Side-chain swaps in a minibinder against OsmC

The target is osmotically inducible protein OsmC from Bacillota.

Target sequence: MERKEVSLVFSGGFNGELIAPNGTCRIGAEKGTLAPYDMLFGALASCLYSTFLDVAEKKRINFDRVEMVVTGEKRDEIPATLKWVNVKAVVFNAEKELGLEQSFKLATEYCSIYETISKVAEMSYEINFEYEK

Starting binder sequence: NPVDIHDSSFRPRDGPRVQRVLLRMFAEDPGVSEDAFIASATRAVRAAYPGITEEDAFDLVAVLMVNSGISDEFKRRRQ

Predicted starting complex, target first:
Amino acid sequence: MERKEVSLVFSGGFNGELIAPNGTCRIGAEKGTLAPYDMLFGALASCLYSTFLDVAEKKRINFDRVEMVVTGEKRDEIPATLKWVNVKAVVFNAEKELGLEQSFKLATEYCSIYETISKVAEMSYEINFEYEK
Amino acid sequence: NPVDIHDSSFRPRDGPRVQRVLLRMFAEDPGVSEDAFIASATRAVRAAYPGITEEDAFDLVAVLMVNSGISDEFKRRRQ
Repeated sequence: MERKEVSLVFSGGFNGELIAPNGTCRIGAEKGTLAPYDMLFGALASCLYSTFLDVAEKKRINFDRVEMVVTGEKRDEIPATLKWVNVKAVVFNAEKELGLEQSFKLATEYCSIYETISKVAEMSYEINFEYEK
Repeated sequence: NPVDIHDSSFRPRDGPRVQRVLLRMFAEDPGVSEDAFIASATRAVRAAYPGITEEDAFDLVAVLMVNSGISDEFKRRRQ
């Protein structure tokens, strides 16, 4: 039932702005801008993290931060849809690794953006843990 | 294949039904705490799916609360 909407304005070539209820971002090829695949992969990682965080909070499991890297490859076809996408996450100073592994697994299963991309691409993920002072 | 929410106790086609139950429960008790809501919802899921474990029922409730916007509403109330 929930409808999603953003507004975009472009002028002067590939140069524009995405306008959302709580923020904006600049689109283009210059410093301070995002390209289409930056936004697609950023949306995927952000969705996964948001769900992961919410589940981890409900389980009362603390951690300091997460670093994520999303990679992928287009098919050798026309149109060149995504063949595969991989999400790597590193959780720092996890209180309880097994609970966070489960939280991330649940995120991949219930994140709508992950599921949306999975309709065309083979998806995989890795979660790892590091400890800092 | 290890038991998970999709394979053992919860089928994809059940998701919309369970989520509607959660939304109704939430609407019927607007002053409920998040912990009390999770406890009640987990109990309801276990009643509906007798083979589900407590852990799997909790996980299902948690993710459906996220998917439905119930989690966002509890966060809003904490502001």

All structures and binding outcomes described here are computed predictions, not measurements.

1. The first round makes the swap R77K in binder helix 4, where the arginine has no lasting contact with the target. Relative to the starting design, R77K is predicted to be neutral for binding. The lysine makes no lasting contact either, which probably explains the result, and R77 stays.

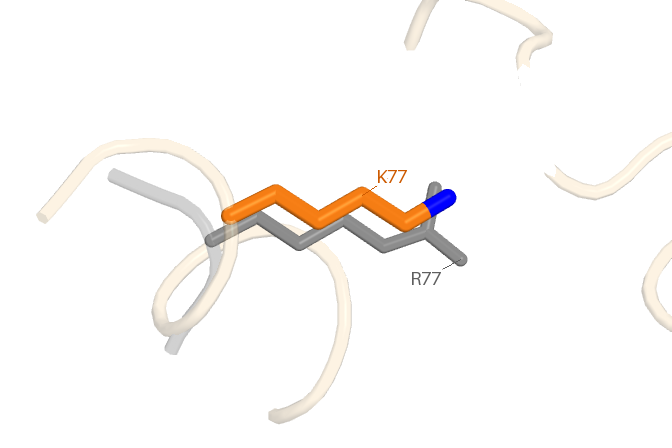
R77K, with the old side chain gray and the new one orange; target residues, blue in the close-ups, are too distant to appear here. Dashes in these pictures mark polar contacts in a single prediction; a bond that most other predictions lack is treated as absent in the text.

2. Consider Q19M+T42V+V63L+V66I. In binder helix 3, V63 rests against target L106 and Y110, and V66 against target T51 and D54; Q19 and T42 lie outside the interface. The set worsens predicted binding and is dropped. No reliable complex emerges, so it is only a guess that the larger side chains crowd the contact surface.

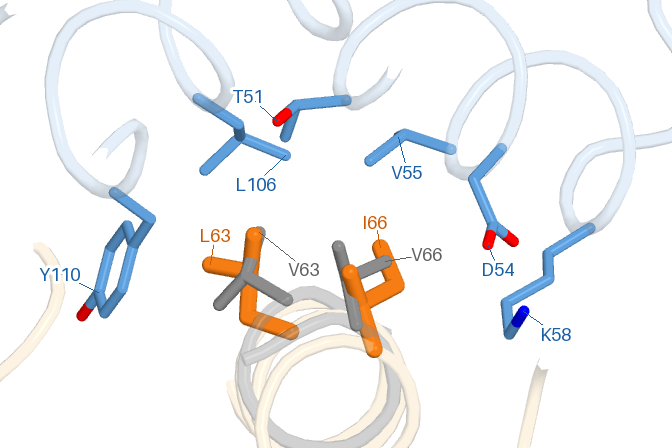
V63L+V66I beside target T51, D54, L106 and Y110.

3. A62P replaces a helix 3 alanine that only grazes target K58. The predicted verdict is worsened binding, so A62 stays. The variant cannot be placed on the target with confidence. Proline lacks the backbone NH needed for helical hydrogen bonding, and it probably distorts this helix.

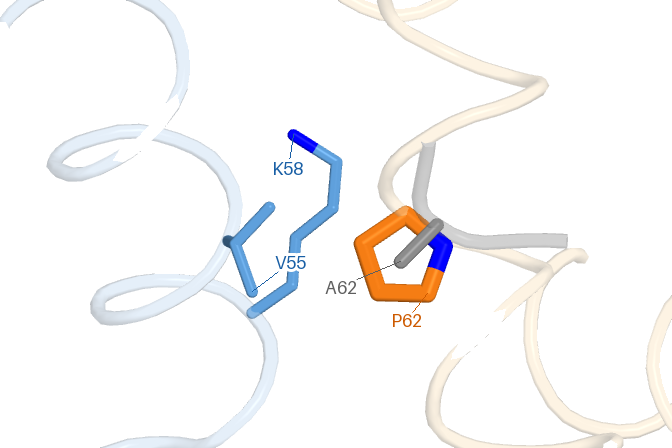
A62P beside target V55 and K58.

4. E34L+D59E+A62L+V66A alters helices 2 and 3. Binder E34 forms a salt bridge with target K58, which A62 brushes. Binder D59 pairs with target K59, hydrogen-bonds to Q102 and leans on L106, while binder V66 meets target T51 and D54. With these swaps in place, the binder is predicted to underperform the starting design, which is retained. Its bound position is uncertain. Losing a salt bridge may contribute, but no single swap can be blamed.

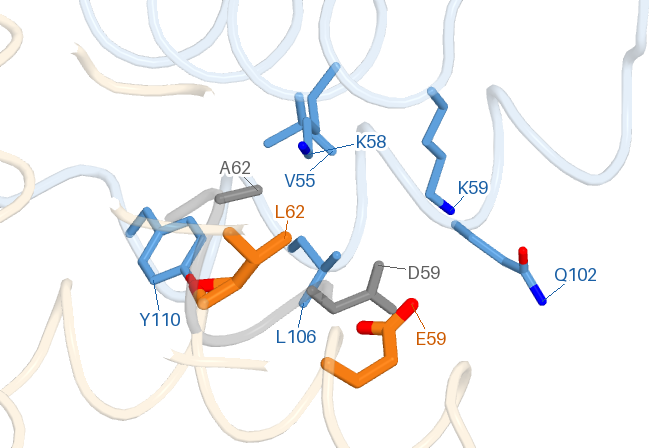
D59E+A62L near target K58, K59, Q102 and L106.

5. L23R+V66H changes a helix 1 leucine away from the interface and the valine lying against target T51 and D54. When the pair is modeled, the complex is stabilized, and both swaps are carried forward. H66 fits against target S50, T51 and D54 and hydrogen-bonds to each. Binder L60 gains contact with target Y110 and binder N67 bonds to that residue's backbone, although binder K75 loses its salt bridge to target D54. Since R23 makes no lasting contact, histidine is the likelier cause: its ring offers this polar patch hydrogen bonds that valine's side chain cannot.

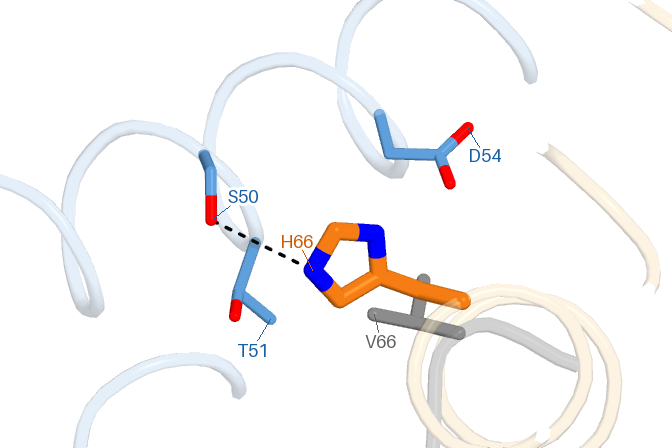
V66H beside target S50, T51 and D54.

6. E55D shortens a helix 3 glutamate that hydrogen-bonds to target Q102. Predicted binding stays put, and the swap is not kept. The aspartate makes no lasting contact, which suggests that the bond contributes little.

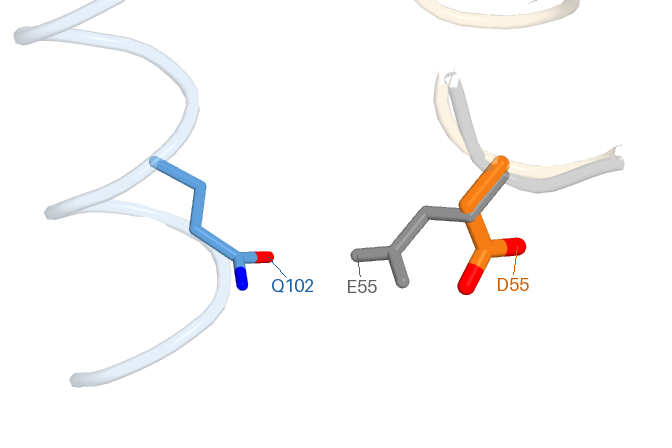
E55D beside target Q102.

7. In V3E+F10H+D59F+L60F, loop residue V3 is off the interface, while F10 in helix 1 skims target Y110. In helix 3, D59 pairs with target K59 and touches L106, and binder L60 lies against target Y110. Relative to the best design so far, the set is predicted to be highly detrimental, and it is discarded. No dependable pose is found. Phenylalanine cannot preserve the salt bridge of binder D59, and two adjacent rings may be too bulky.

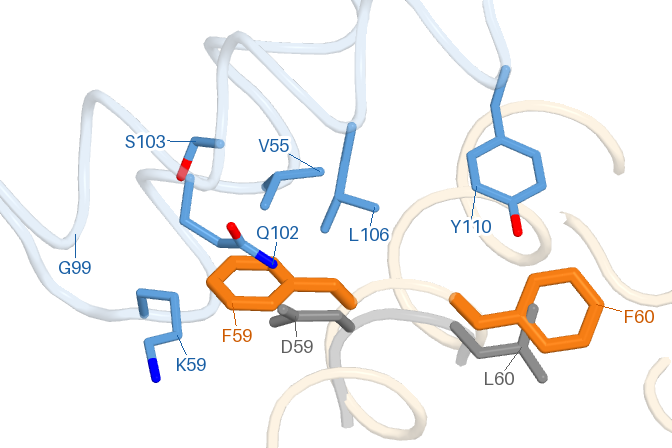
D59F+L60F near target K59, Q102, L106 and Y110.

8. Consider I38F+F58S+L60M+H66N. Binder I38, in helix 2, and F58, in helix 3, both press on target K58; binder L60 meets target Y110, and H66 bonds to target S50, T51 and D54. The combination worsens predicted binding and is set aside. F38 and M60 keep their partners and N66 bonds to the same patch, but S58 loses contact. Binder V63, N67 and S71 also shed contacts. Removing the ring from beside the target lysine's hydrocarbon stem is one plausible cost.

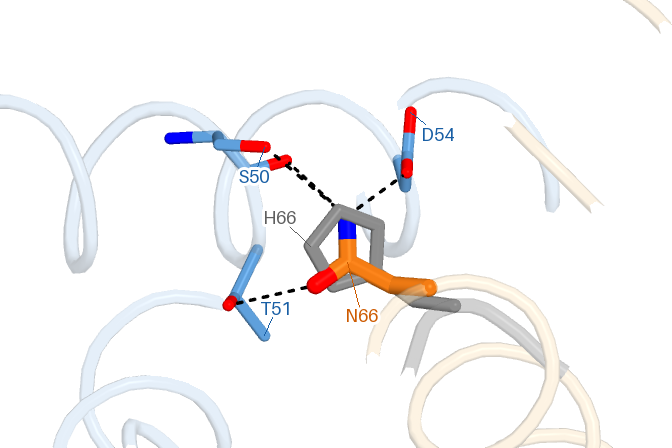
H66N beside target S50, T51 and D54.

9. N1Y+V3A+D35S+I38T changes two loop residues outside the interface and two in helix 2, where D35 forms a salt bridge with target R60 and I38 rests on target K58. The computed verdict is weaker binding, and nothing is kept. S35 only brushes the arginine, the other new residues make no lasting contact, and binder D72 now sits near the like charge of target D54. The loss of helix 2 contacts is the likely explanation.

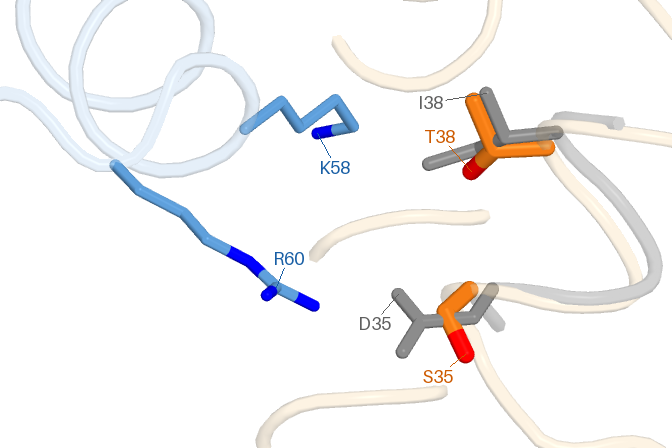
D35S+I38T beside target K58 and R60.

10. In E34M+Y49M+D56G+S71D, binder E34 pairs with target K58, and S71 in helix 4 hydrogen-bonds to target D54 and K58. Binder Y49 and D56 have no steady partners. With these swaps in place, the binder is predicted to outperform the best design so far, and all four are kept. M34 gives up its salt bridge, but D71 forms one with the same lysine. The backbone of binder A62 also bonds to that lysine, and binder K75 pairs again with target D54. This network may outweigh the repulsion between binder D71 and target D54, although no swap is tested alone.

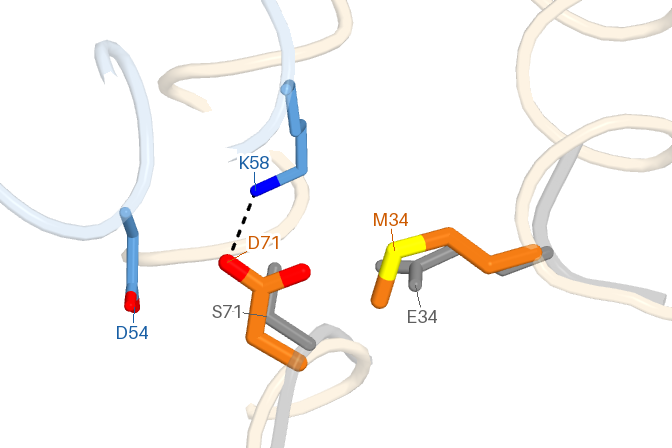
S71D+E34M beside target D54 and K58.

11. I38W+F58E+V63S+N67G replaces four interface residues. Binder I38 lies against target K58, F58 against target K58 and K59, and V63 against target V55, L106 and Y110; binder N67 bonds to that tyrosine's backbone. When the set is modeled, the complex is greatly destabilized, and the swaps are dropped. The new contacts cannot be assigned reliably. Polar replacements probably weaken hydrophobic packing, and glycine may loosen helix 3.

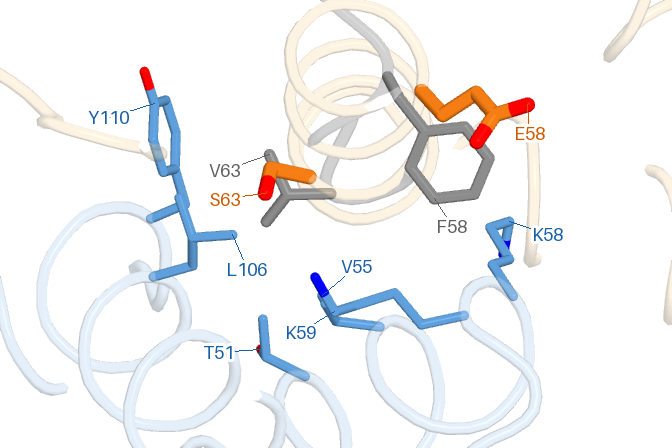
V63S+F58E near target V55, K58, K59, L106 and Y110.

12. S8K+E55D+H66F+D71N removes the histidine bonded to target S50, T51 and D54 and the aspartate paired with target K58. Binder S8 has no steady partner, and E55 just reaches target Q102. Predicted binding goes down sharply, so the set is rejected. No trustworthy pose is available, but phenylalanine cannot reproduce histidine's hydrogen bonds, nor asparagine a salt bridge, and either loss could matter.

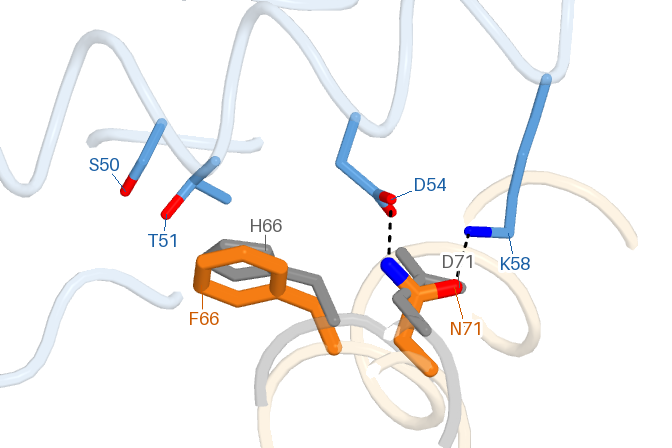
H66F+D71N beside target S50, T51, D54 and K58.

13. H66Y+K75Y changes the same histidine and the helix 4 lysine paired with target D54. Relative to the best design so far, the pair is expected to be strongly detrimental and is not adopted. Y66 still covers the polar patch but hydrogen-bonds only to target S50. Y75 has no steady partner, and binder I38 and M65 lose contact with target K58. Leaving target D54 without its hydrogen bond and salt bridge is probably costly.

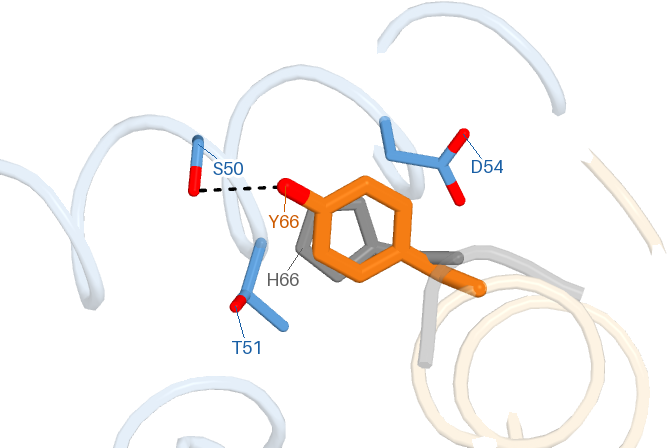
H66Y beside target S50, T51 and D54.

14. Consider P12K, which replaces a helix 1 proline with no lasting target contact. It greatly improves predicted binding and is carried forward. K12 lies near target K119, a like charge, which does not explain the gain. However, binder R11 now rests on target E109 and bonds to its backbone, and the backbone of binder I5 bonds to target Y110. Removing proline may let this segment settle against the target.

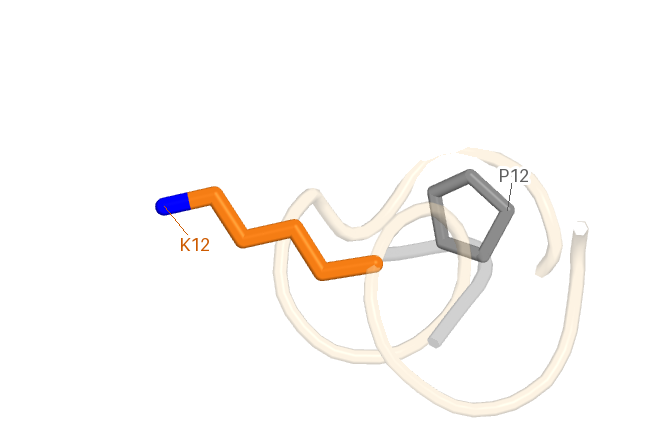
P12K, with the old binder laid onto the new pose and no target residue near enough to draw.

15. In R23F+M65D+H66T+D71N, binder R23 is off the interface, M65 in helix 3 lies along target K58, D71 pairs with that lysine, and H66 bonds to target T51 and D54. The predicted verdict is much weaker binding, and the set is dropped. D65 forms a salt bridge and T66 a hydrogen bond with target K58, while N71 bonds to target D54. These new polar contacts apparently fail to repay the loss of the methionine's packing, the histidine's bonds and the earlier salt bridge.

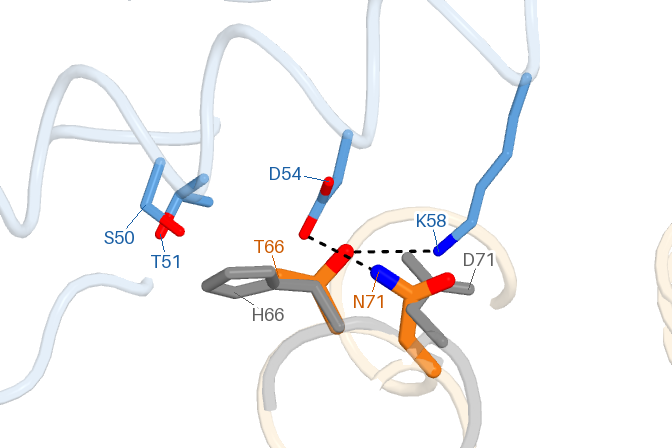
H66T+D71N beside target S50, T51, D54 and K58.

16. F58L+M65A+H66E+D71S changes three binder residues around target K58, together with the histidine on the polar patch. With these swaps in place, the binder is predicted to fall far short of the best design so far, which stands. L58 and A65 make only glancing contacts, S71 offers target K58 a hydrogen bond instead of a salt bridge, and E66 puts negative charge beside target D54. Thinner packing and repulsion probably both contribute.

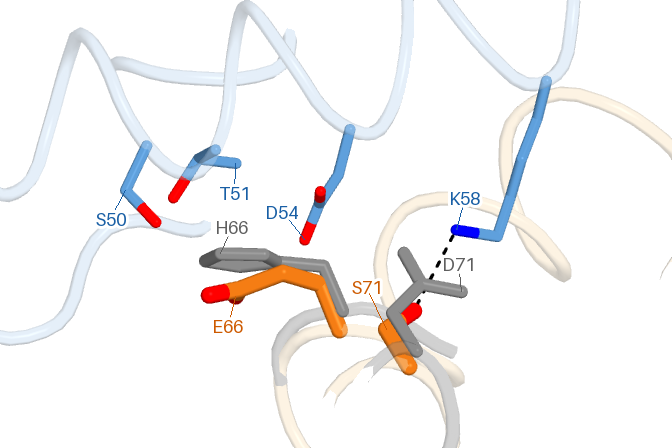
H66E+D71S beside target S50, T51, D54 and K58.

17. E55S+F58Y+D59R+H66N lies entirely in helix 3. Binder E55 grazes target Q102, F58 rests on target K58, D59 meets target K59 and L106, and binder H66 covers the polar patch. Computed binding goes down steeply, and none of the swaps is kept. Y58 bonds to the backbone of target K58 and N66 bonds across the patch, but R59 loses the salt bridge to target K59, and binder N67 releases target Y110. Charge reversal is a plausible cause. That N67 bond also disappears in round 8, so H66N may share the blame.

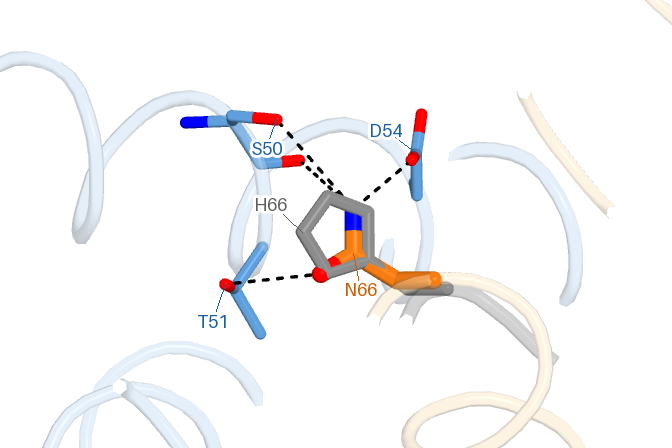
H66N beside target S50, T51 and D54.

18. E55R+F58L replaces the glutamate that skims target Q102 and the phenylalanine against target K58. When the pair is modeled, the complex is destabilized, so neither swap is kept. Neither new residue holds a contact, though binder H6 gains a hydrogen bond to target K105. Leucine is probably too small to replace the ring, and the added positive charge may also be unwelcome near the target's lysines.

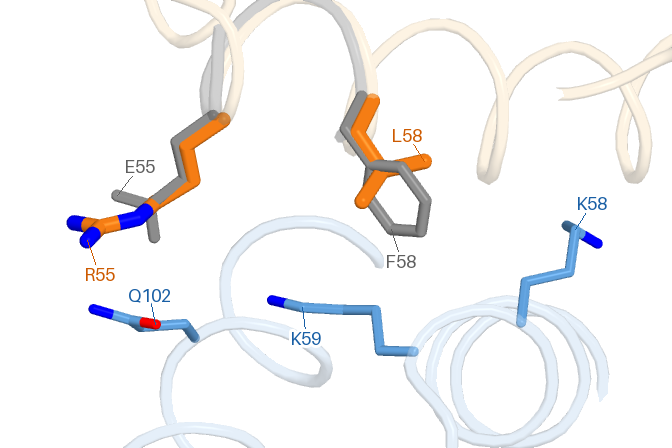
F58L+E55R beside target K58, K59 and Q102.

The best design overall comes from round 14. It carries P12K+L23R+E34M+Y49M+D56G+V66H+S71D, has a confidently modeled interface, and is predicted to bind far better than the starting design.

Final binder sequence: NPVDIHDSSFRKRDGPRVQRVLRRMFAEDPGVSMDAFIASATRAVRAAMPGITEEGAFDLVAVLMHNSGIDDEFKRRRQ

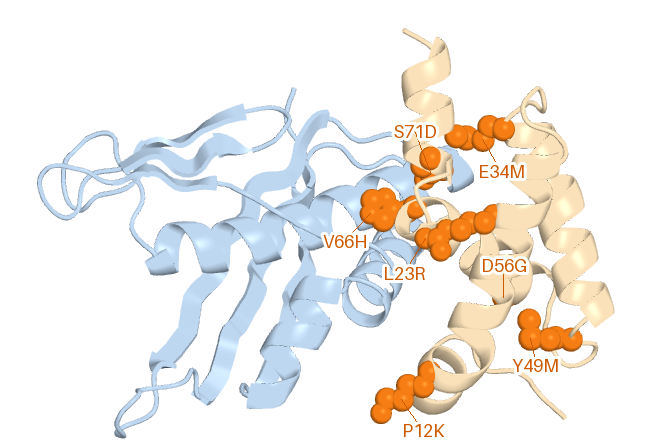
The whole final complex, with the target pale blue, the binder pale orange, and side chains that differ from the start as orange spheres.

The predictions favor a binder whose helix 3 matches both polar and hydrophobic parts of OsmC. Histidine is preferred at binder position 66, facing target S50, T51 and D54. Every set that replaces it fares worse, although each includes other swaps. Aliphatic side chains at binder positions 60, 63 and 64 surround target Y110, whose backbone bonds to binder N67.

Around target K58, the predictions favor hydrophobic binder residues I38, F58 and M65, a small alanine at 62, and aspartate at 71 to meet the charge. Further salt bridges join binder D35, D59 and K75 to target R60, K59 and D54, respectively. Lysine is favored over proline at binder position 12, apparently helping I5, H6 and R11 engage the region of target E109 and Y110. The changes to avoid, mostly inferred from combined swaps, are proline within helix 3, smaller or polar residues at the hydrophobic contacts, and loss of these salt bridges.